# Designing a minibinder against the RCK C-terminal domain of ASA_0825

The target was the RCK C-terminal domain of the putative transport protein ASA_0825 from Aeromonas salmonicida.

Target sequence: DLFEQHAGKTKESLQTINIAVRNPNMHGLMLCEIPSLDESDVICSRLKRGEELMVPRSDSRIELGDLLHLVGERHALHKVLLVLGE

Starting binder: KSKITVEDWAEGLIDWKPKNEKLTYAYFEDALEEVADLDEDEFEEWIEGFREILKKNDPEFAEAFEKKLEERKKQ

All structures and binding effects here came from computation rather than measurement.

## Step 1: E11->Q and E34->L

In the starting binder, our first template, E11 on helix 1 formed a salt bridge with target R57. E34 on helix 2 packed against target R46 and paired with its charge.

With both changes in the sequence, predicted affinity was lower. The variant had no reliable docked position. Neither replacement can form a salt bridge, so losing one or both pairings probably mattered.

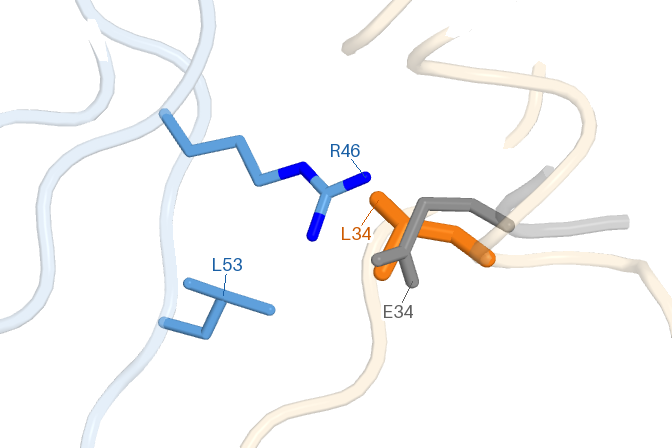
E34->L near target R46 and L53, with the old side chain gray, the new one orange and target residues blue. In every panel, a dashed line is a polar contact in that particular model; the description keeps to bonds found in a majority of the models.

## Step 2: L23->M and E34->Q

Binder L23, on helix 2, rested on target L14, D41 and V71, while E34 paired with target R46.

The changes were unfavorable for predicted binding. Methionine also reached target V42, I43 and G72, but Q34 only grazed target R46 and L53. The wider packing may not have repaid the lost salt bridge.

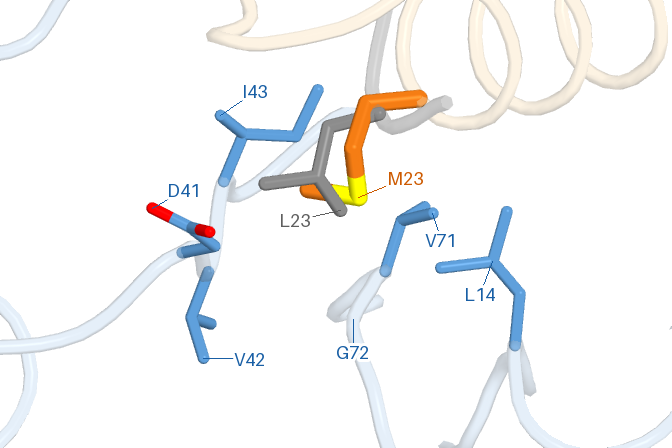
L23->M beside target L14, D41, I43 and V71.

## Step 3: S2->F and L23->F

Binder S2, in the N-terminal loop, brushed target L53, and L23 lay against target L14, D41 and V71.

We expected this variant to bind far more weakly than the template. No dependable complex emerged, leaving no contacts to show which bulky ring was responsible.

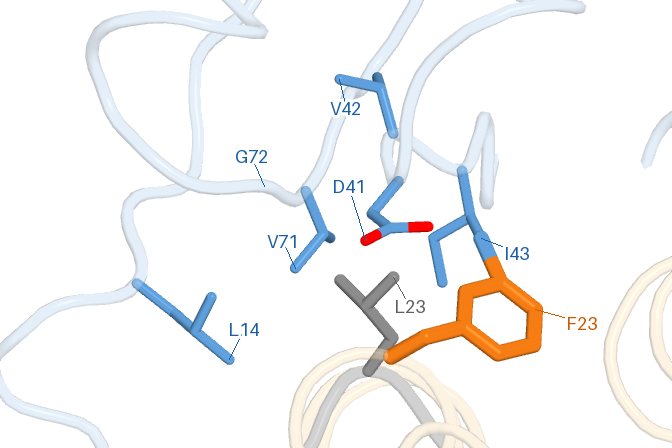
L23->F among target L14, D41, I43 and V71.

## Step 4: W16->Q and Y27->F

Binder W16, on helix 1, covered target L31, L37, I43 and C44. Y27, on helix 2, lay on target I43 and S45.

On this prediction, the pair made binding stronger, and it became the template. Q16 still packed on target I43 and C44 and added hydrogen bonds to the backbone of target C44 and P56. F27 kept tyrosine's contacts and gained target V55. An amide can satisfy exposed backbone groups, and a ring without a hydroxyl suits nonpolar neighbors, so either change could have helped.

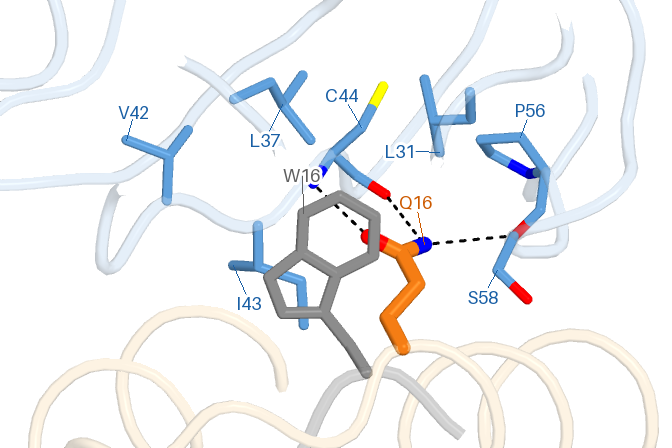
W16->Q with target L31, L37, I43, C44 and P56.

## Step 5: D8->P and F27->Y

Binder D8, on helix 1, now barely reached target V55, while F27 packed on target I43, S45 and V55.

Modelled binding moved sharply downward from the template's, and the docking became uncertain. Tyrosine had been compatible with docking in the starting binder, so suspicion fell on proline, which disrupts a helix's backbone hydrogen bonds.

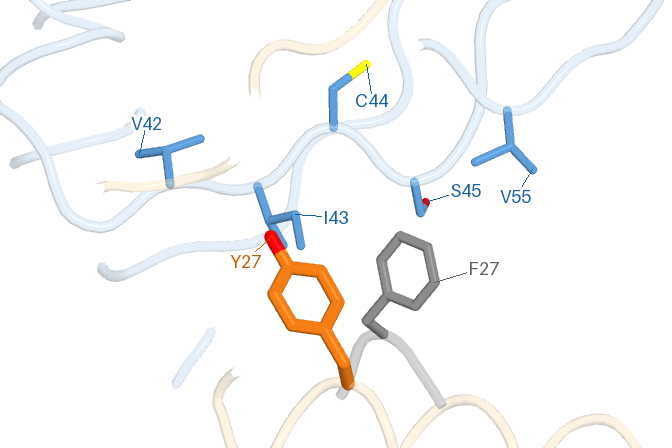
F27->Y, laid onto the earlier design's pose, near target I43, S45 and V55.

## Step 6: E11->R and K19->D

Binder E11 paired with target R57, and K19, in the loop between helices 1 and 2, grazed target D41.

With these charge reversals in place, predicted affinity was essentially unchanged, and the template stayed. R11 sat near the like charge of target R57, D19 brushed target S40, and binder D15 lost its hydrogen bonds to target S58. Such tolerance suggested that the E11 salt bridge contributed little.

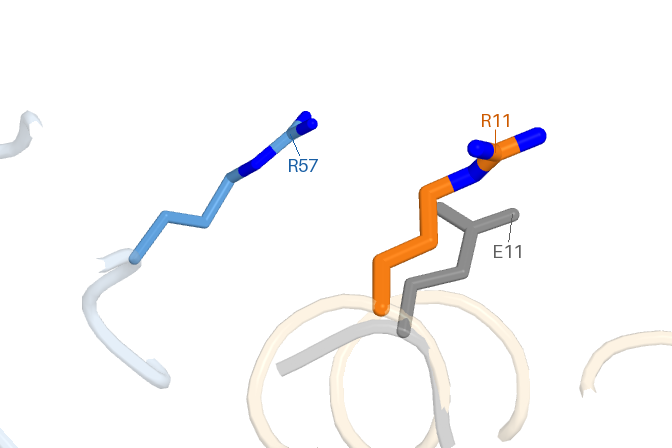
E11->R next to target R57.

## Step 7: D8->E and K22->R

Binder D8 skimmed target V55, and K22, on helix 2, leaned on target L14.

The pair was neutral for computed binding and was not kept. E8 remained peripheral, and R22 added a salt bridge to target E73. Binder L23 lost contact with target V71, so small gains and losses may have cancelled.

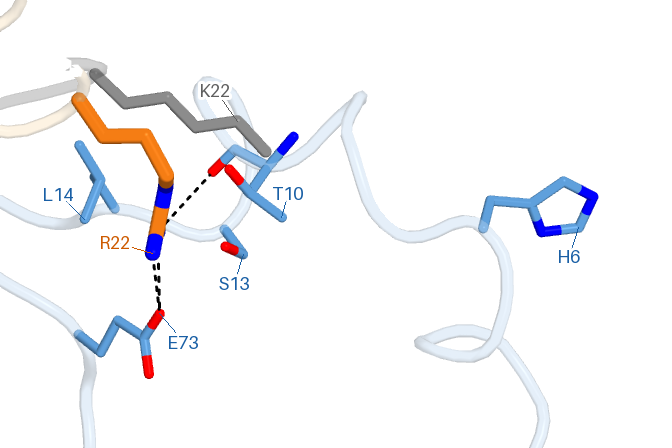
K22->R near target L14 and E73.

## Step 8: G12->E and F27->W

Binder G12, on helix 1, lay just within reach of target V55, P56 and R57. F27 sat on target I43, S45 and V55.

We expected much weaker binding than the template's. The variant could not be placed with confidence. Both changes added bulk near target V55, making crowding plausible.

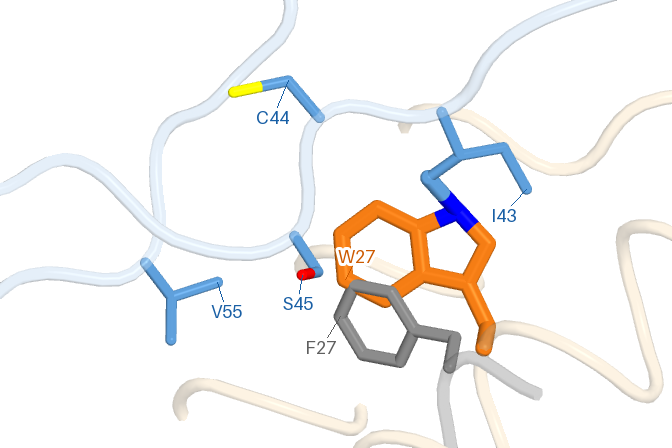
F27->W against target I43, C44, S45 and V55.

## Step 9: W9->F and Q16->I

On helix 1, binder W9 packed on target S45, R46 and V55, and Q16 hydrogen-bonded to the backbone of target C44 and P56.

The prediction made binding far weaker, with no trustworthy arrangement of the chains. Isoleucine's side chain cannot form hydrogen bonds, and phenylalanine covers less surface than tryptophan. Either loss could have been decisive.

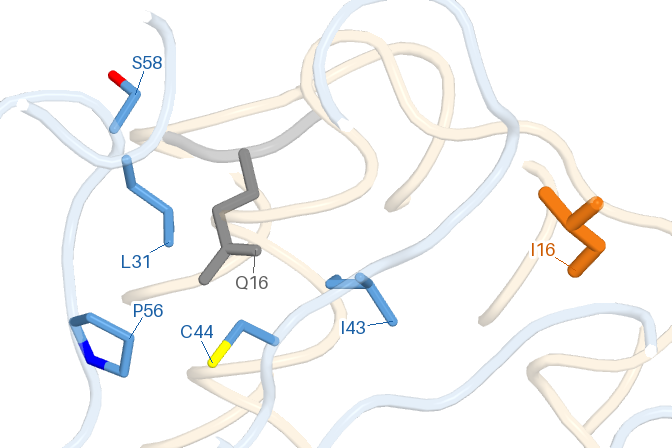
Q16->I, laid onto the earlier design's pose, near target I43, C44 and P56.

## Step 10: L23->Y and A26->D

Binder L23 contacted target L14, D41, V42, I43 and V71. A26, a helical turn away, grazed target L14 and V71.

Per the model, binding moved downward. Y23 lay against target D41, G72 and E73, away from leucine's nonpolar partners, and D26 pressed a charged side chain against target L14. Binder F27 lost target V55, suggesting that the larger residues unsettled helix 2.

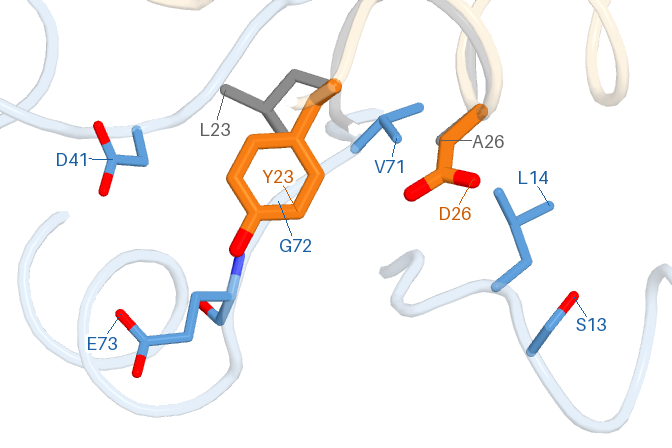
L23->Y and A26->D near target L14, D41, G72 and E73, with the old binder laid onto the new pose.

## Step 11: G12->W and E33->Q

Binder G12 lightly touched target V55, P56 and R57, and E33 on helix 2 formed a salt bridge with target R46.

Once both changes were in, predicted affinity was far lower, and no convincing complex formed. As in step 8, position 12 may have lacked room for a large side chain, though the removed charge could also have mattered.

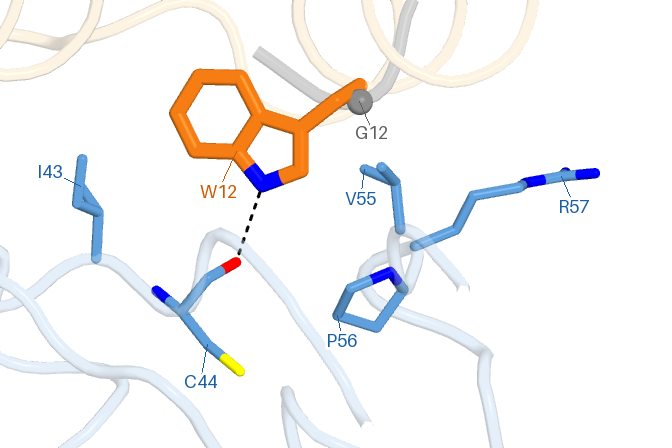
G12->W beside target V55, P56 and R57.

## Step 12: L23->F and A26->K

Binder L23 lay on target L14, D41, V42, I43 and V71, with A26 at the edge of that patch.

The pair was strongly unfavorable for modelled binding. F23 lost target V42 and V71 while gaining G72, and K26 stretched over target L14, T16 and V71. Binder F27 again lost target V55, consistent with too much bulk on this face of helix 2.

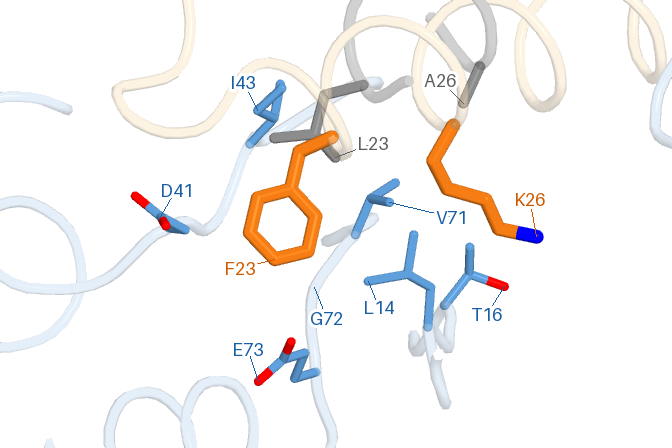
L23->F and A26->K near target L14, T16, D41 and V71.

## Step 13: E11->G and L23->I

Binder E11 paired with target R57, and L23 occupied the patch around target D41, I43 and V71.

We expected binding on par with the template's, so the template stayed. G11 gave up the salt bridge, which again looked dispensable. I23 kept most of leucine's contacts, as suited a nonpolar residue of equal size.

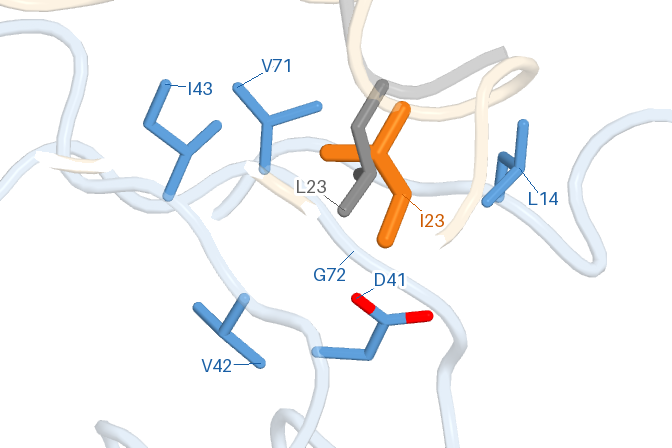
L23->I among target L14, D41, I43 and V71.

## Step 14: N20->F and E34->L

Binder loop residue N20 rested on target D41, and E34 both packed and paired with target R46.

On this prediction, the changes made binding much weaker. F20 found no stable partner, and L34 touched target R46 without balancing its charge. The binder shifted, and its W9 lost target R46 and V55. The original residues may have helped hold it in position.

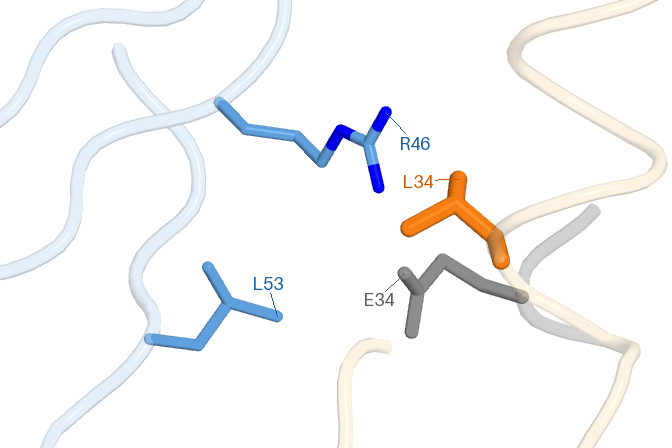
E34->L near target R46 and L53.

## Step 15: S2->P and A26->G

Binder S2 brushed target L53, and A26 brushed target L14 and V71.

Computed binding moved upward, and the variant became the template. P2 made no lasting contact, and G26 touched the same residues as alanine, just as lightly. Binder K19 gained a hydrogen bond to the backbone of target D38, and binder K22 paired with target E73. Less bulk at position 26 may have let helix 2 settle, but the changed residues' own contacts did not explain the gain.

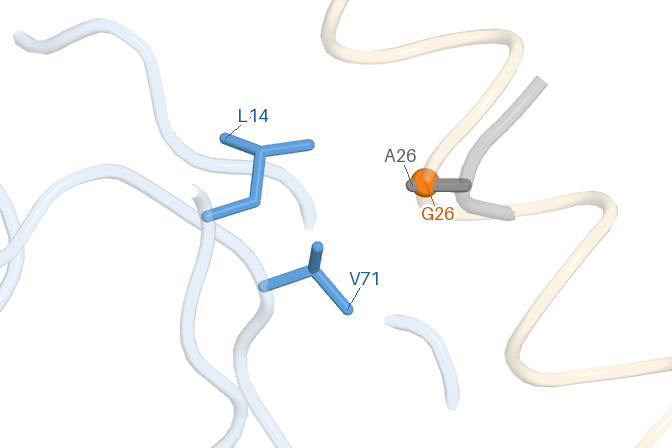
A26->G facing target L14 and V71.

## Step 16: K1->L and P18->V

Binder K1 grazed target E51, and P18, in the loop after helix 1, packed on target I43.

With both changes present, predicted affinity was far lower. L1 had no steady partner and V18 still touched target I43, but binder K19 lost its bond to target D38. The contacts hardly explained so large a drop; proline's rigidity may have shaped the loop.

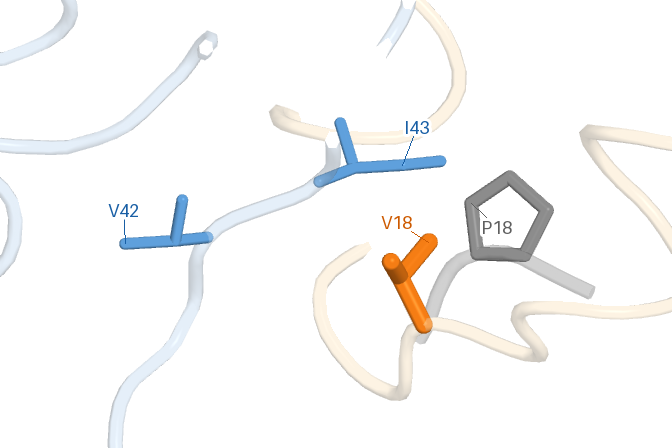
P18->V beside target V42 and I43.

## Step 17: E11->S and E21->D

Binder E11 formed its salt bridge with target R57, while E21 on helix 2 had no regular target contact.

The changes were neutral for predicted binding and were not carried forward. S11 only skimmed target R57, and D21 stayed off the interface. Both positions appeared permissive.

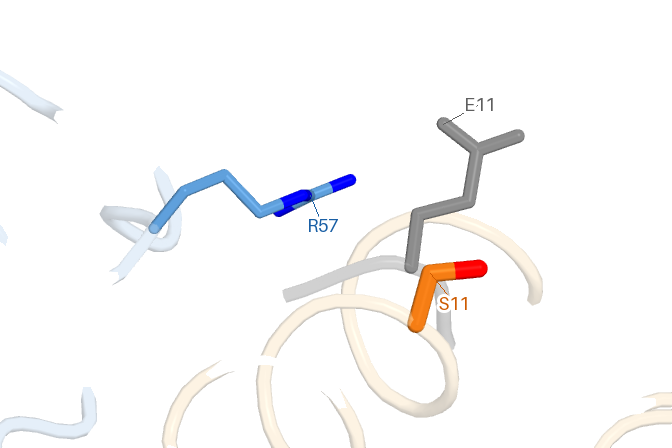
E11->S next to target R57.

## Step 18: D15->S and L23->V

Binder D15, on helix 1, packed on target R57 and hydrogen-bonded to target S58, including its backbone. L23 now rested on target D41 and V42.

We expected stronger binding than the template's, and this variant replaced it. S15 preserved aspartate's contacts without the charge, while V23 added target I43. Binder N20 gained hydrogen bonds to target D41 and E73, although binder K19 lost its bond to target D38. Shorter side chains perhaps allowed a closer fit, but their contributions could not be separated.

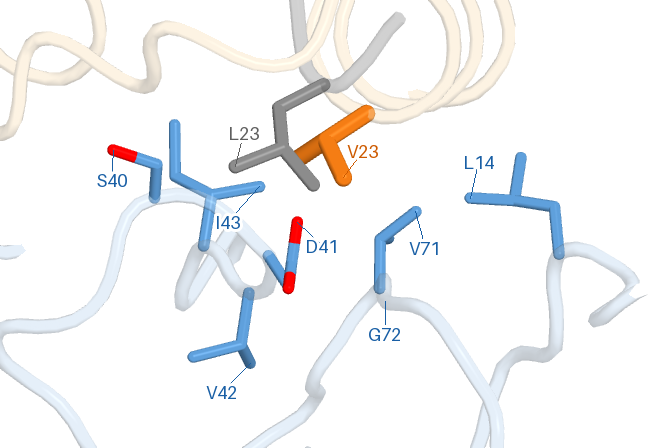
L23->V against target D41, V42 and I43.

## Step 19: E11->G and K17->R

Binder E11 paired with target R57, and loop residue K17 had no steady target contact.

On this prediction, binding became far weaker, and the template stayed. G11 barely reached target R57, and R17 found no partner. Binder N20 lost its bond to target E73, and binder D30 its packing on target S45. E11->G had been tolerated in step 13, so the cause may have been K17->R or glycine's flexibility in this newer template.

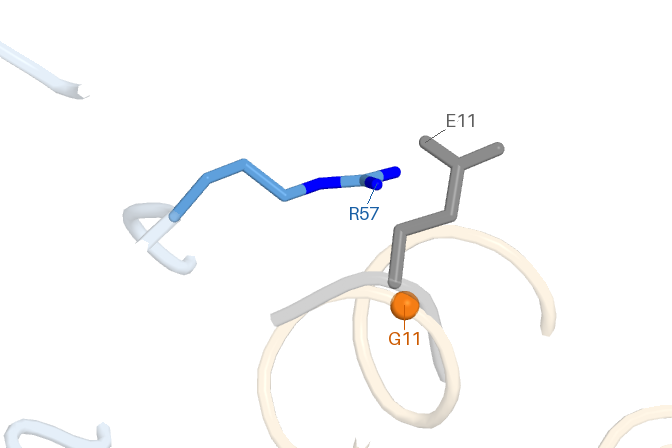
E11->G beside target R57.

## The final design

The best design came from step 18 and carried S2->P, D15->S, W16->Q, L23->V, A26->G and Y27->F. It had a confidently modelled interface and was predicted to bind far better than the starting binder.

Final binder: KPKITVEDWAEGLISQKPKNEKVTYGFFEDALEEVADLDEDEFEEWIEGFREILKKNDPEFAEAFEKKLEERKKQ

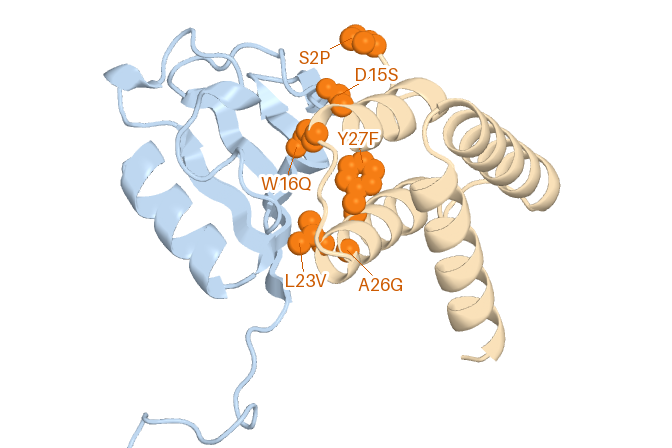
The final complex, with the target pale blue, the binder pale orange and side chains that differ from the start as orange spheres.

## What the target wanted

The predictions favored nonpolar cover over the target's I43 and V55, supplied by binder I4, W9, P18, V23 and F27. Around it, they favored polar side chains: binder Q16 for the backbone of target C44 and P56, S15 for target S58, and N20 and K22 for the acidic patch at target D41 and E73.

Acidic residues facing target R46 also appeared valuable. Binder D30 paired with it while hydrogen-bonding to target S45 and H69, and every variant that neutralized binder E33 or E34 fared worse. The salt bridge from binder E11 to target R57 was often dispensable.

Changes always came in pairs, so these preferences remained inferences. The predictions favored keeping binder positions 12 and 26 tiny, position 23 compact and aliphatic, and proline at 18. They argued against aromatic rings at 20 or 23, tryptophan at 27 and proline within helix 1.